The target is an anti-sigma factor antagonist from the Bacteroidota/Chlorobiota group, possibly a single domain of the full protein.

Target sequence: MNLTIEHNEDITILKVNEKKITSENSSTLKAKLLIEAQPNIRALIIDLSKVENIDSSGFGAFLLADRQLREHYIPTIIVGLNENVKYLFEILKLDRVFEIYNTVEEAIASL

The binder is a nanobody, and residues in both proteins are counted straight along the chain, not by an antibody scheme.

Starting binder sequence: QVQLVESGGGLVQAGGSLRLSCAASGRTSVIRLMAWFRQAPGKEREFVAAVRRDGTTNYADSVKGRFTISRDNAKNTVFLQMNSLKPEDTAVYYCAAGIRLNKYYEPEYFDYWGQGTQVTVSS

Here is the predicted structure of the unmutated complex.
Amino acid sequence: MNLTIEHNEDITILKVNEKKITSENSSTLKAKLLIEAQPNIRALIIDLSKVENIDSSGFGAFLLADRQLREHYIPTIIVGLNENVKYLFEILKLDRVFEIYNTVEEAIASL
Amino acid sequence: QVQLVESGGGLVQAGGSLRLSCAASGRTSVIRLMAWFRQAPGKEREFVAAVRRDGTTNYADSVKGRFTISRDNAKNTVFLQMNSLKPEDTAVYYCAAGIRLNKYYEPEYFDYWGQGTQVTVSS
């Protein structure tokens, strides 16, 4: 699975460089997100700007990372949703769980 | 762990003014949103006003133009200036804080709550 991880001070940015998140790669994504969901960061930003489609297993990975971080009062933030993926977040009411911004810069400014 | 303590409530005549304060203590660096809610007897807790760390504010329609929320980030304190008070403003006022920014301003989206301060507006 093609991922880029950046540490900007105490903010971790994980970019998914895949067009699709499916059951074939979602377990790898989940494992990596849980590793990065550490108790000493200020936020985890998940950049989905290259992602065109996500199935249910992909959303489960995001939710599990968020659950781990909430124990330490750390937000999980989503950036870069295209209109189709944004619609999926909205119908699943995940826009009530995650903060969503257009860019990494906007997400960092909200912190 | 964050704790919120409200102060400044009391009895005031209609048309008068009152200023509420809410002091946050503990791990306040996690707070990104502070808000005031109120609950009148027999009613549900309702949103009054909110302020973000960057100073962006939002108000319930019933208080726009009369109430002003402000935040002193250095002291982790939020204020609610209430002007032109009406008997309908009588309620217990609660301070709330959230680690997430949200646009719904519903009580379940706030992580910490104070014990409340009574505001009574007499006619």

Nobody has measured binding here: every structure and every effect described below is computed by a structure prediction model.

## R100Q/Y109W

Start in the binder's third loop, CDR3. Arg100 lies against the target's Arg70, an uneasy neighbor of the same charge, and Tyr109 rests on the target's Arg96. After R100Q/Y109W, how well does this binder bind?

Probably about as well as before, so the starting design remains the running best. Gln100 now hydrogen-bonds to Arg70 and to the backbone of Val97, and rests on Glu99, while Trp109 covers Arg96 and Val97. Easing the charge clash looks helpful on paper, yet the prediction doesn't move, and the contacts don't say why.

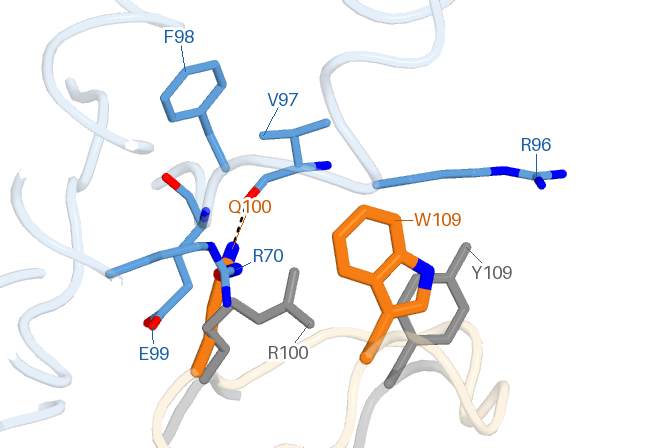
Close-up of R100Q/Y109W near the target's Arg70, Arg96, Val97 and Glu99, with the old side chains gray, the new ones orange and the target's residues blue. These views use one predicted model apiece and draw its polar contacts as dashes; the text goes by what most predictions agree on, which may be fewer bonds.

## I99L/R100S

Ile99, also in CDR3, sits against the target's Tyr73, next door to Arg100 and its contact with Arg70. Does the I99L/R100S variant bind the target less well than the running best?

Yes, less well, by the model's estimate, and the change is not kept. The model can't place either new side chain with confidence, so there are no new contacts to read. Serine is far shorter than arginine, and lost reach may be part of the story, but the two changes can't be separated.

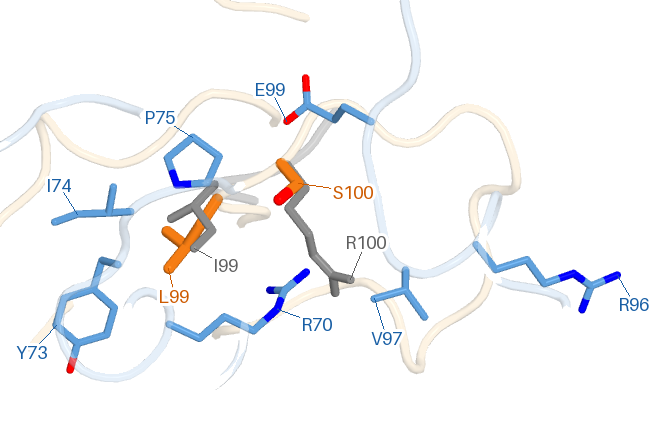
Close-up of I99L/R100S, with the target's Arg70, Tyr73, Val97 and Glu99 among the residues drawn.

## R32H/R100P

Now move to CDR1. Arg32 forms a salt bridge with the target's Glu99, hydrogen-bonds to both the side chain and the backbone of Ser110, and lies on Leu111. Arg100 is still beside Arg70. Does R32H/R100P reduce the binder's affinity for the target?

Yes, affinity is predicted to decrease, and the running best stands. Neither new residue gets a trustworthy position. Histidine is smaller than arginine and mostly uncharged at neutral pH, so it is probably a poorer partner for Glu99; what Pro100 adds to the loss is unknown.

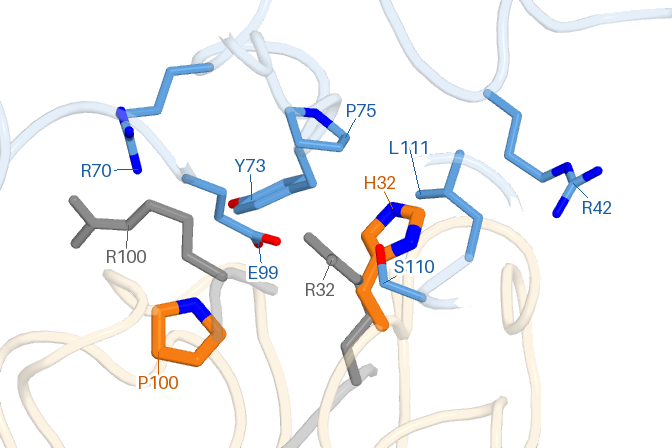
Close-up of R32H/R100P, with the target's Arg70, Glu99, Ser110 and Leu111 among the residues drawn.

## R32L/Y109Q

The same Arg32, with its links to Glu99, Ser110 and Leu111, is changed again, this time alongside Tyr109, which rests on Arg96. If the R32L/Y109Q variant were made, would it lose grip on the target?

Yes, its grip would be expected to loosen, so this variant is dropped. Again the model offers no reliable placement for the new side chains. Leucine could still suit Leu111, but it has no charge to offer Glu99, which is a likely part of the cost.

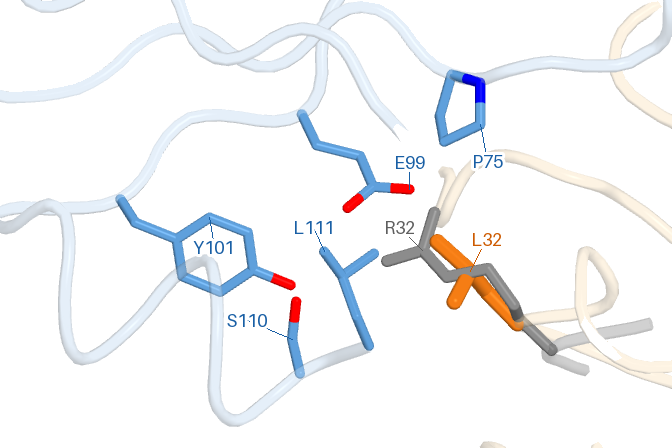
Close-up of R32L, with the target's Glu99, Ser110 and Leu111 among the residues drawn.

## I99Y/Y109D

Ile99 touches only Tyr73, and Tyr109 only Arg96. Describe how the I99Y/Y109D variant binds the target compared with the running best.

It is predicted to bind much more tightly than the reference, and it becomes the new running best. Tyr99 spreads over Arg70, Tyr73, Ile74 and Pro75, and Asp109 forms a salt bridge with Arg96. Nearby, the binder's Glu108 also pairs with Arg96 and Tyr104 settles on Asp95, while Arg32 loses Leu111 and Arg100 loses Arg70. A larger aromatic ring at 99 and an acid facing a basic residue both plausibly help; their shares can't be told apart.

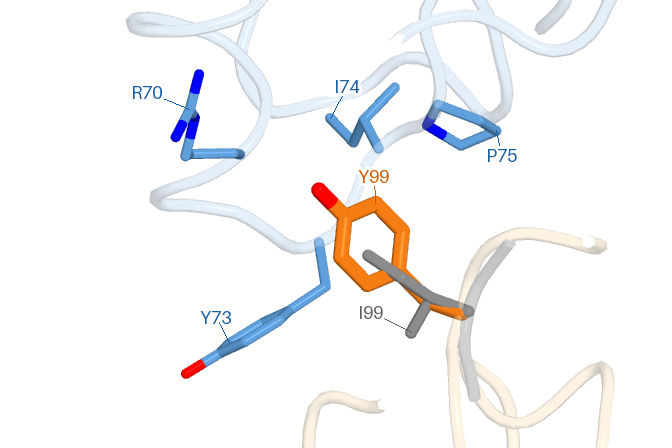
Close-up of I99Y beside the target's Arg70, Tyr73, Ile74 and Pro75.

## R32M/Y112F

In the design now carrying Tyr99 and Asp109, Arg32 keeps its salt bridge with Glu99 and both hydrogen bonds to Ser110. Tyr112, late in CDR3, rests on the target's Tyr73. After R32M/Y112F, how well does this binder bind?

Probably less well than before, so neither change is carried forward. Phe112 still sits on Tyr73, but Met32 touches only Leu111. Methionine is uncharged, so losing the pairing with Glu99 is the likelier reason.

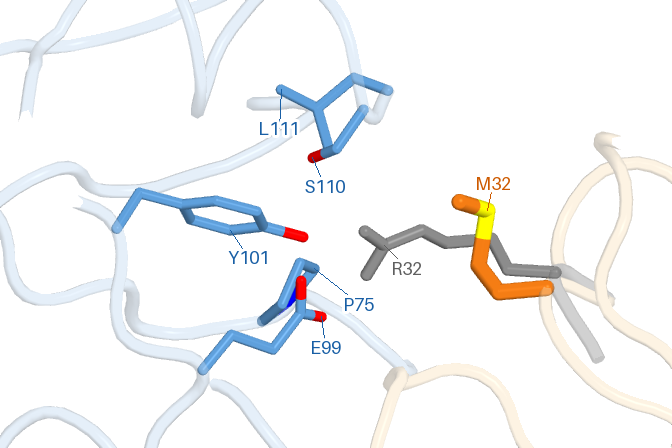
Close-up of R32M, with the target's Glu99, Ser110 and Leu111 among the residues drawn.

## R100H/Y112H

Arg100 has shifted: its side chain now hydrogen-bonds to the backbone of Val97 and lies against Glu99. Tyr112 is on Tyr73 as before. Does the R100H/Y112H variant bind the target less well than the running best?

Yes, less well, according to the prediction, and the running best is unchanged. His112 keeps its place on Tyr73, but His100 merely grazes its surroundings. Tyr99 gains a hydrogen bond to Arg70 and the binder's Asp111 reaches Tyr73, while Tyr104 slips off Asp95. The shorter side chain at 100 may be what costs the binder its hold there.

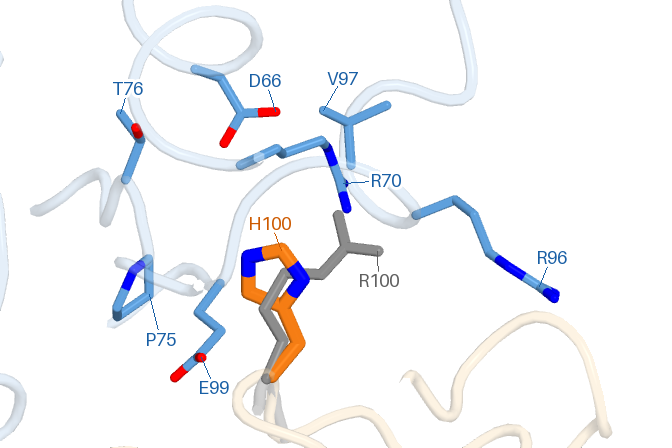
Close-up of R100H, with the target's Arg70, Pro75, Val97 and Glu99 among the residues drawn.

## R53M/R100K/Y104N/Y112S

Four changes come at once. Arg53, in CDR2, just brushes the target's Leu111. Arg100 holds the Val97 backbone and Glu99, Tyr104 hydrogen-bonds to Asp95 and covers Arg96, and Tyr112 leans on Tyr73. Does R53M/R100K/Y104N/Y112S reduce the binder's affinity for the target?

Yes, affinity is predicted to fall sharply, and the variant is set aside. None of the four gets a dependable position. Two aromatic rings vanish together, which probably hurts, though no single change can be blamed.

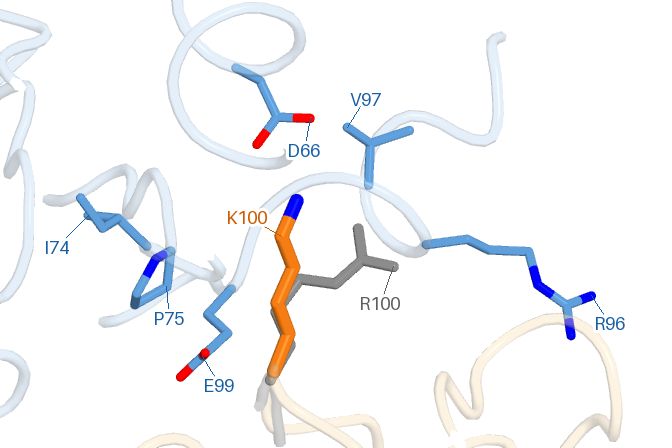
Close-up of R100K, with the variant laid onto the earlier design's pose and the target's Val97 and Glu99 among the residues drawn.

## R32K/D109R

Arg32 has its salt bridge with Glu99 and two hydrogen bonds to Ser110; Asp109 has its salt bridge with Arg96. If the R32K/D109R variant were made, would it lose grip on the target?

Yes, its grip would be expected to loosen badly, and the running best is kept. Lys32 does rather well: it retains the salt bridge and one hydrogen bond to Ser110, and touches Leu111. Arg109 hydrogen-bonds to the backbone of Arg96 but sets positive charge beside positive charge. That repulsion is a reasonable suspect, although Tyr99 also leaves Arg70 and Arg100 lets go of the Val97 backbone.

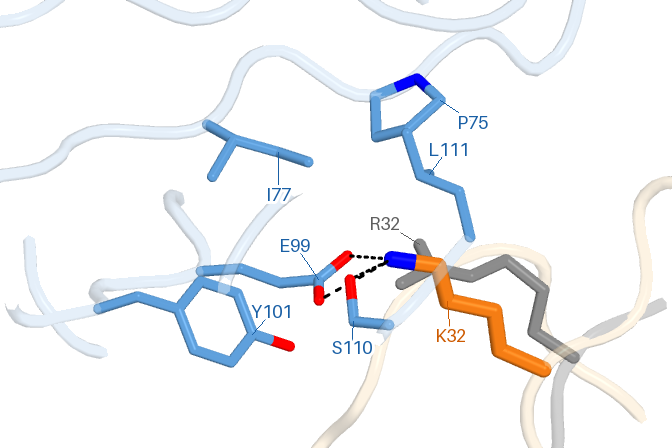
Close-up of R32K, with the target's Glu99, Ser110 and Leu111 among the residues drawn.

## R52T/Y99H/L101V/K103D

Tyr99 covers Arg70, Tyr73, Ile74 and Pro75. Leu101 hydrogen-bonds to Glu99 through its own backbone. Arg52 in CDR2 and Lys103 in CDR3 have no steady contact with the target. Describe how the R52T/Y99H/L101V/K103D variant binds the target compared with the running best.

It is predicted to bind far more weakly than the reference, so nothing is carried over. His99 keeps only Tyr73, whereas Val101 preserves the backbone hydrogen bond. Thr52 and Asp103 make no steady contact. The smaller ring at 99 probably matters, but the others may contribute.

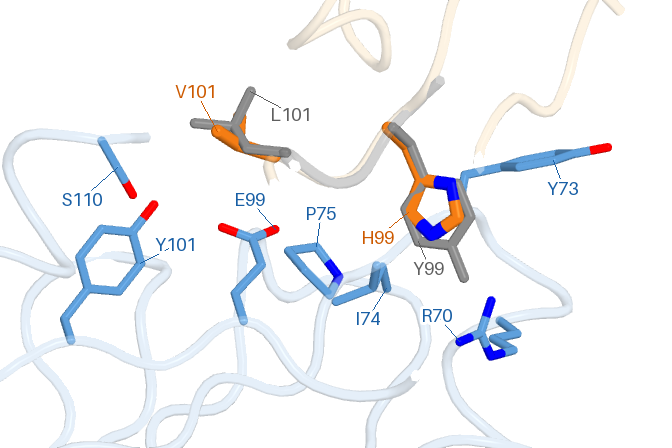
Close-up of Y99H/L101V, with the target's Tyr73, Ile74, Pro75 and Glu99 among the residues drawn.

## V30I/L33R/L101V/N102T

Val30, in CDR1, rests on Tyr73, and Leu101 makes its backbone hydrogen bond to Glu99. Leu33 and Asn102 have no lasting contact with the target. After V30I/L33R/L101V/N102T, how well does this binder bind?

Probably better than before, and all four changes enter the running best. Ile30 and Val101 repeat the old contacts, Arg33 still makes none, and Thr102 lightly touches Asp95, Arg96 and Phe98. The visible gains are elsewhere: Lys103 forms a salt bridge with Asp95, Arg32 meets Leu111 again, and Asp109 lies closer on Arg96. The new charge pair may help, but which change brings it about is unclear.

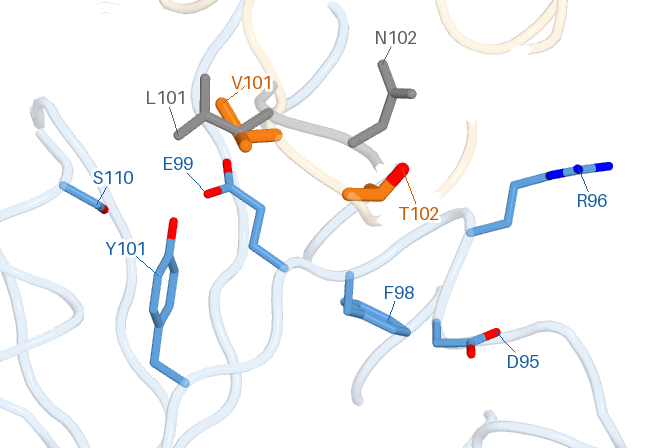
Close-up of L101V/N102T, with the target's Asp95, Arg96, Phe98 and Glu99 among the residues drawn.

## R32K/R100N/K103T/Y112L

In this updated design, Arg32 holds Glu99, Ser110 and Leu111, Lys103 forms salt bridges with Glu90 and Asp95, and Tyr112 rests on Tyr73. Arg100 now has only glancing contacts. Does the R32K/R100N/K103T/Y112L variant bind the target less well than the running best?

Yes, a great deal less well, the model suggests, and the running best holds. Lys32 keeps Glu99 but loses Ser110 and Leu111. Asn100 rests on Glu99, Thr103 scarcely meets Asp95, and Leu112 makes no steady contact. Tyr99 also leaves Ile74 and Pro75, though Thr102 gains Arg96. Threonine can't replace lysine's charge, one probable cause among several.

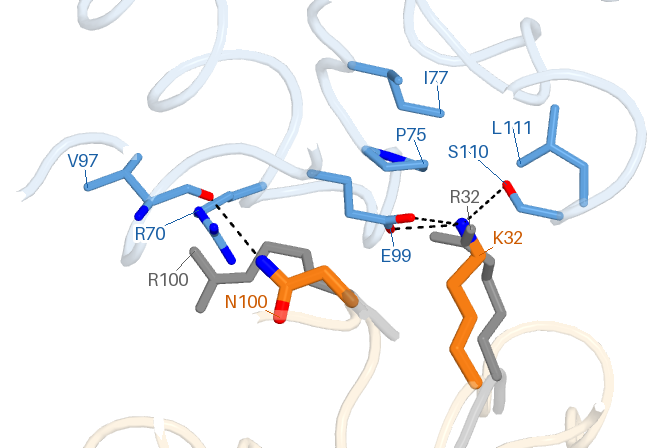
Close-up of R32K/R100N, with the target's Val97, Glu99, Ser110 and Leu111 among the residues drawn.

## D54H/Y104H

Asp54, in CDR2, has no steady contact with the target. Tyr104 hydrogen-bonds to Asp95 and lies over Asp95 and Arg96. Does D54H/Y104H reduce the binder's affinity for the target?

No, affinity seems steady in the prediction, and the running best is left as it was. His104 reproduces all of tyrosine's contacts, perhaps because it too is aromatic and polar. Lys103 loses its salt bridge with Asp95 and Asp109 its packing against Arg96, without visible penalty. His54 stays out of contact.

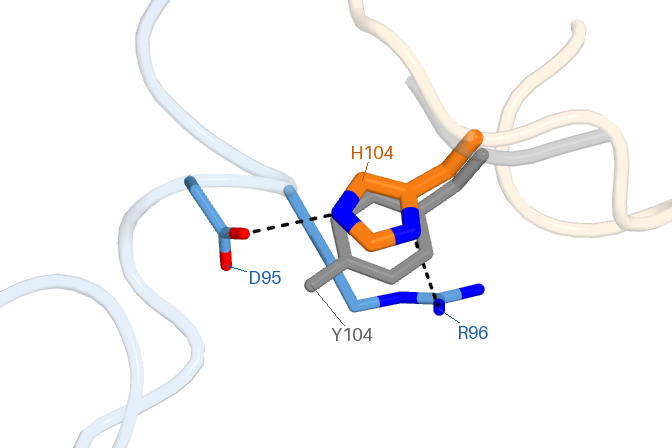
Close-up of Y104H beside the target's Asp95 and Arg96.

## R27K/R32Y/T102Q/D109Y

Arg27, in CDR1, skims His72 and Tyr73, and Thr102 skims Asp95, Arg96 and Phe98. Arg32 and Asp109 do heavier work, the first on Glu99, Ser110 and Leu111, the second in its salt bridge with Arg96. If the R27K/R32Y/T102Q/D109Y variant were made, would it lose grip on the target?

Yes, its grip would be predicted to loosen greatly, so the variant is not adopted. The new side chains have no reliable placement. Two charged residues that pair with the target become neutral tyrosines, a likely reason, though not one that can be pinned to either position.

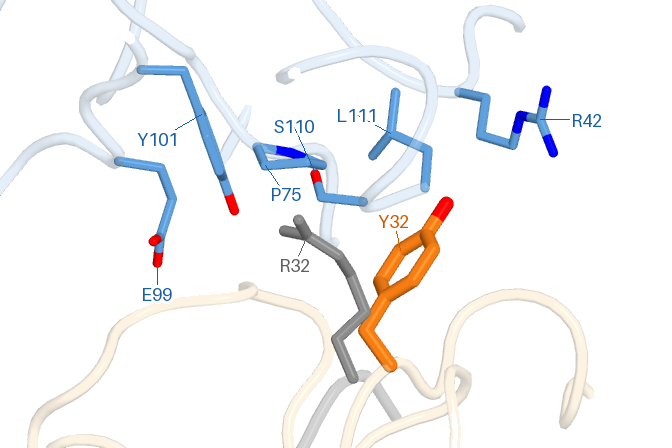
Close-up of R32Y, with the target's Glu99, Ser110 and Leu111 among the residues drawn.

## D54H/T56I

Back to CDR2, where neither Asp54 nor Thr56 has a steady contact with the target. Describe how the D54H/T56I variant binds the target compared with the running best.

It is expected to bind just as the reference does, and the running best stays put. This time His54 hydrogen-bonds to the backbones of the target's Ala109 and Leu111 and rests on Ser110; Ile56 touches nothing steadily. Why these extra contacts bring no predicted gain isn't evident from the model.

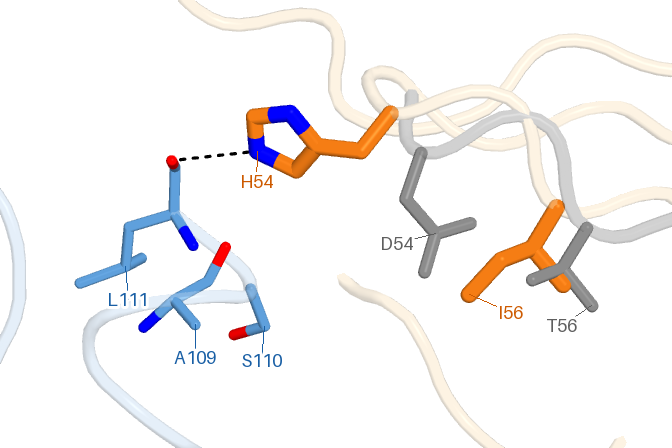
Close-up of D54H/T56I near the target's Ala109, Ser110 and Leu111.

## R100G/T102H/Y104R/E106Y

Arg100, Thr102 and Glu106, all in CDR3, make only light contact, Glu106 with Arg96. Tyr104 is the firm one, bonded to Asp95 and lying over Arg96. After R100G/T102H/Y104R/E106Y, how well does this binder bind?

Probably far less well than before, and the running best survives. No new side chain is placed with confidence. Arg104 would bring positive charge toward Arg96, a possible reason, but with four changes the blame stays shared.

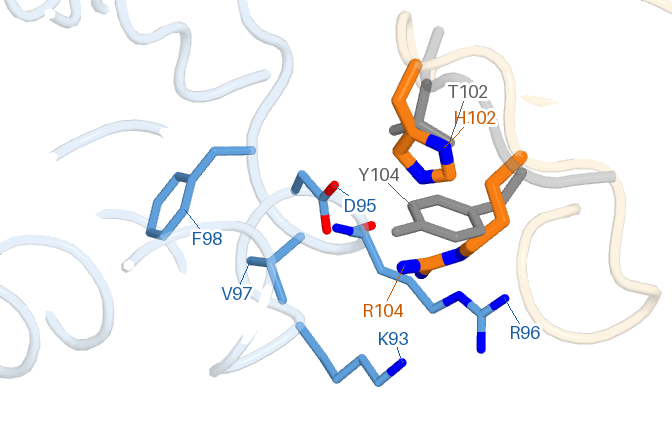
Close-up of T102H/Y104R, with the variant laid onto the earlier design's pose and the target's Asp95, Arg96 and Phe98 among the residues drawn.

## T102D/K103S/E108D/D109Y

Lys103 pairs with Glu90 and Asp95, while Glu108 and Asp109 both pair with Arg96. Thr102 touches its neighbors lightly. Does the T102D/K103S/E108D/D109Y variant bind the target less well than the running best?

Yes, much less well, in the model's view, and nothing is carried forward. The new positions can't be trusted in detail. Still, Ser103 has no charge for the target's acids and Tyr109 none for Arg96, so lost charge pairing is a sensible inference.

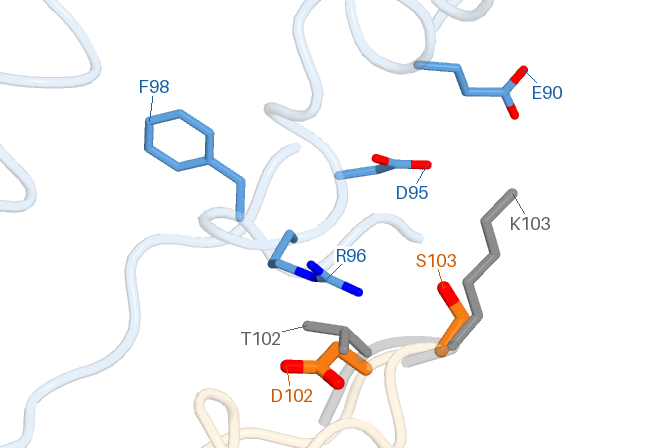
Close-up of T102D/K103S, with the variant laid onto the earlier design's pose and the target's Glu90, Asp95 and Arg96 among the residues drawn.

## The best design overall

The best predicted binder is the one carrying V30I/L33R/I99Y/L101V/N102T/Y109D, and it is expected to bind far better than the starting design.

Final binder sequence: QVQLVESGGGLVQAGGSLRLSCAASGRTSIIRRMAWFRQAPGKEREFVAAVRRDGTTNYADSVKGRFTISRDNAKNTVFLQMNSLKPEDTAVYYCAAGYRVTKYYEPEDFDYWGQGTQVTVSS

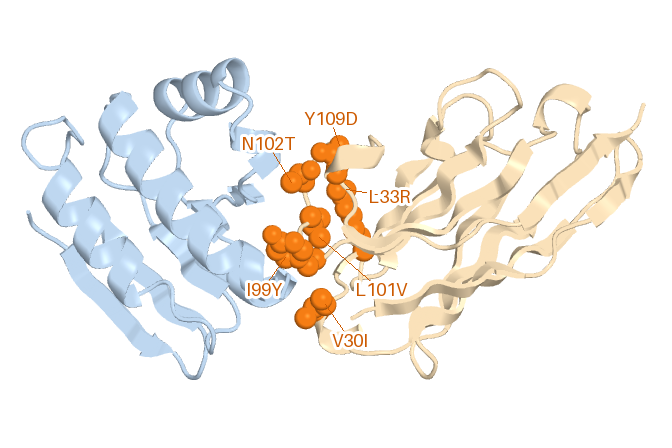
The whole final complex, with the target pale blue, the binder pale orange and the side chains that differ from the start as orange spheres.

## What does this target want from a binder?

The predictions favor matching charge with opposite charge. Position 32 wants arginine, for Glu99 and Ser110: histidine, leucine, methionine, lysine and tyrosine all appear in weaker variants, though always with other changes. Position 109 favors an acid facing Arg96. Arginine there, or a return to tyrosine in the improved design, comes with large predicted losses. Glu108 supports the same pairing, and Lys103 answers Glu90 and Asp95; replacing it never accompanies a gain.

The target's Tyr73, Ile74 and Pro75 favor a large aromatic side chain, with Tyr99 the best seen and leucine and histidine both in weaker variants. Tyr112 adds to the contact with Tyr73, and no replacement tried there comes with an improvement. Position 104 favors a polar aromatic residue: tyrosine and histidine seem interchangeable, while asparagine and arginine appear only in much weaker variants.

Some positions teach caution. Valine at 101 keeps the backbone hydrogen bond to Glu99 and appears in both a better and a much worse variant, so it is probably not decisive. Arg100 is never improved upon, yet its contacts are modest and glutamine is tolerated in the starting design. His54 changes nothing noticeable, even when it gains contacts.

What should a designer avoid, then? Positive charge beside Arg96, neutral residues where salt bridges form, and shrinking the aromatic surface over Tyr73. Most of these changes were made in company, so each lesson is a leaning of the predictions, not a proven rule.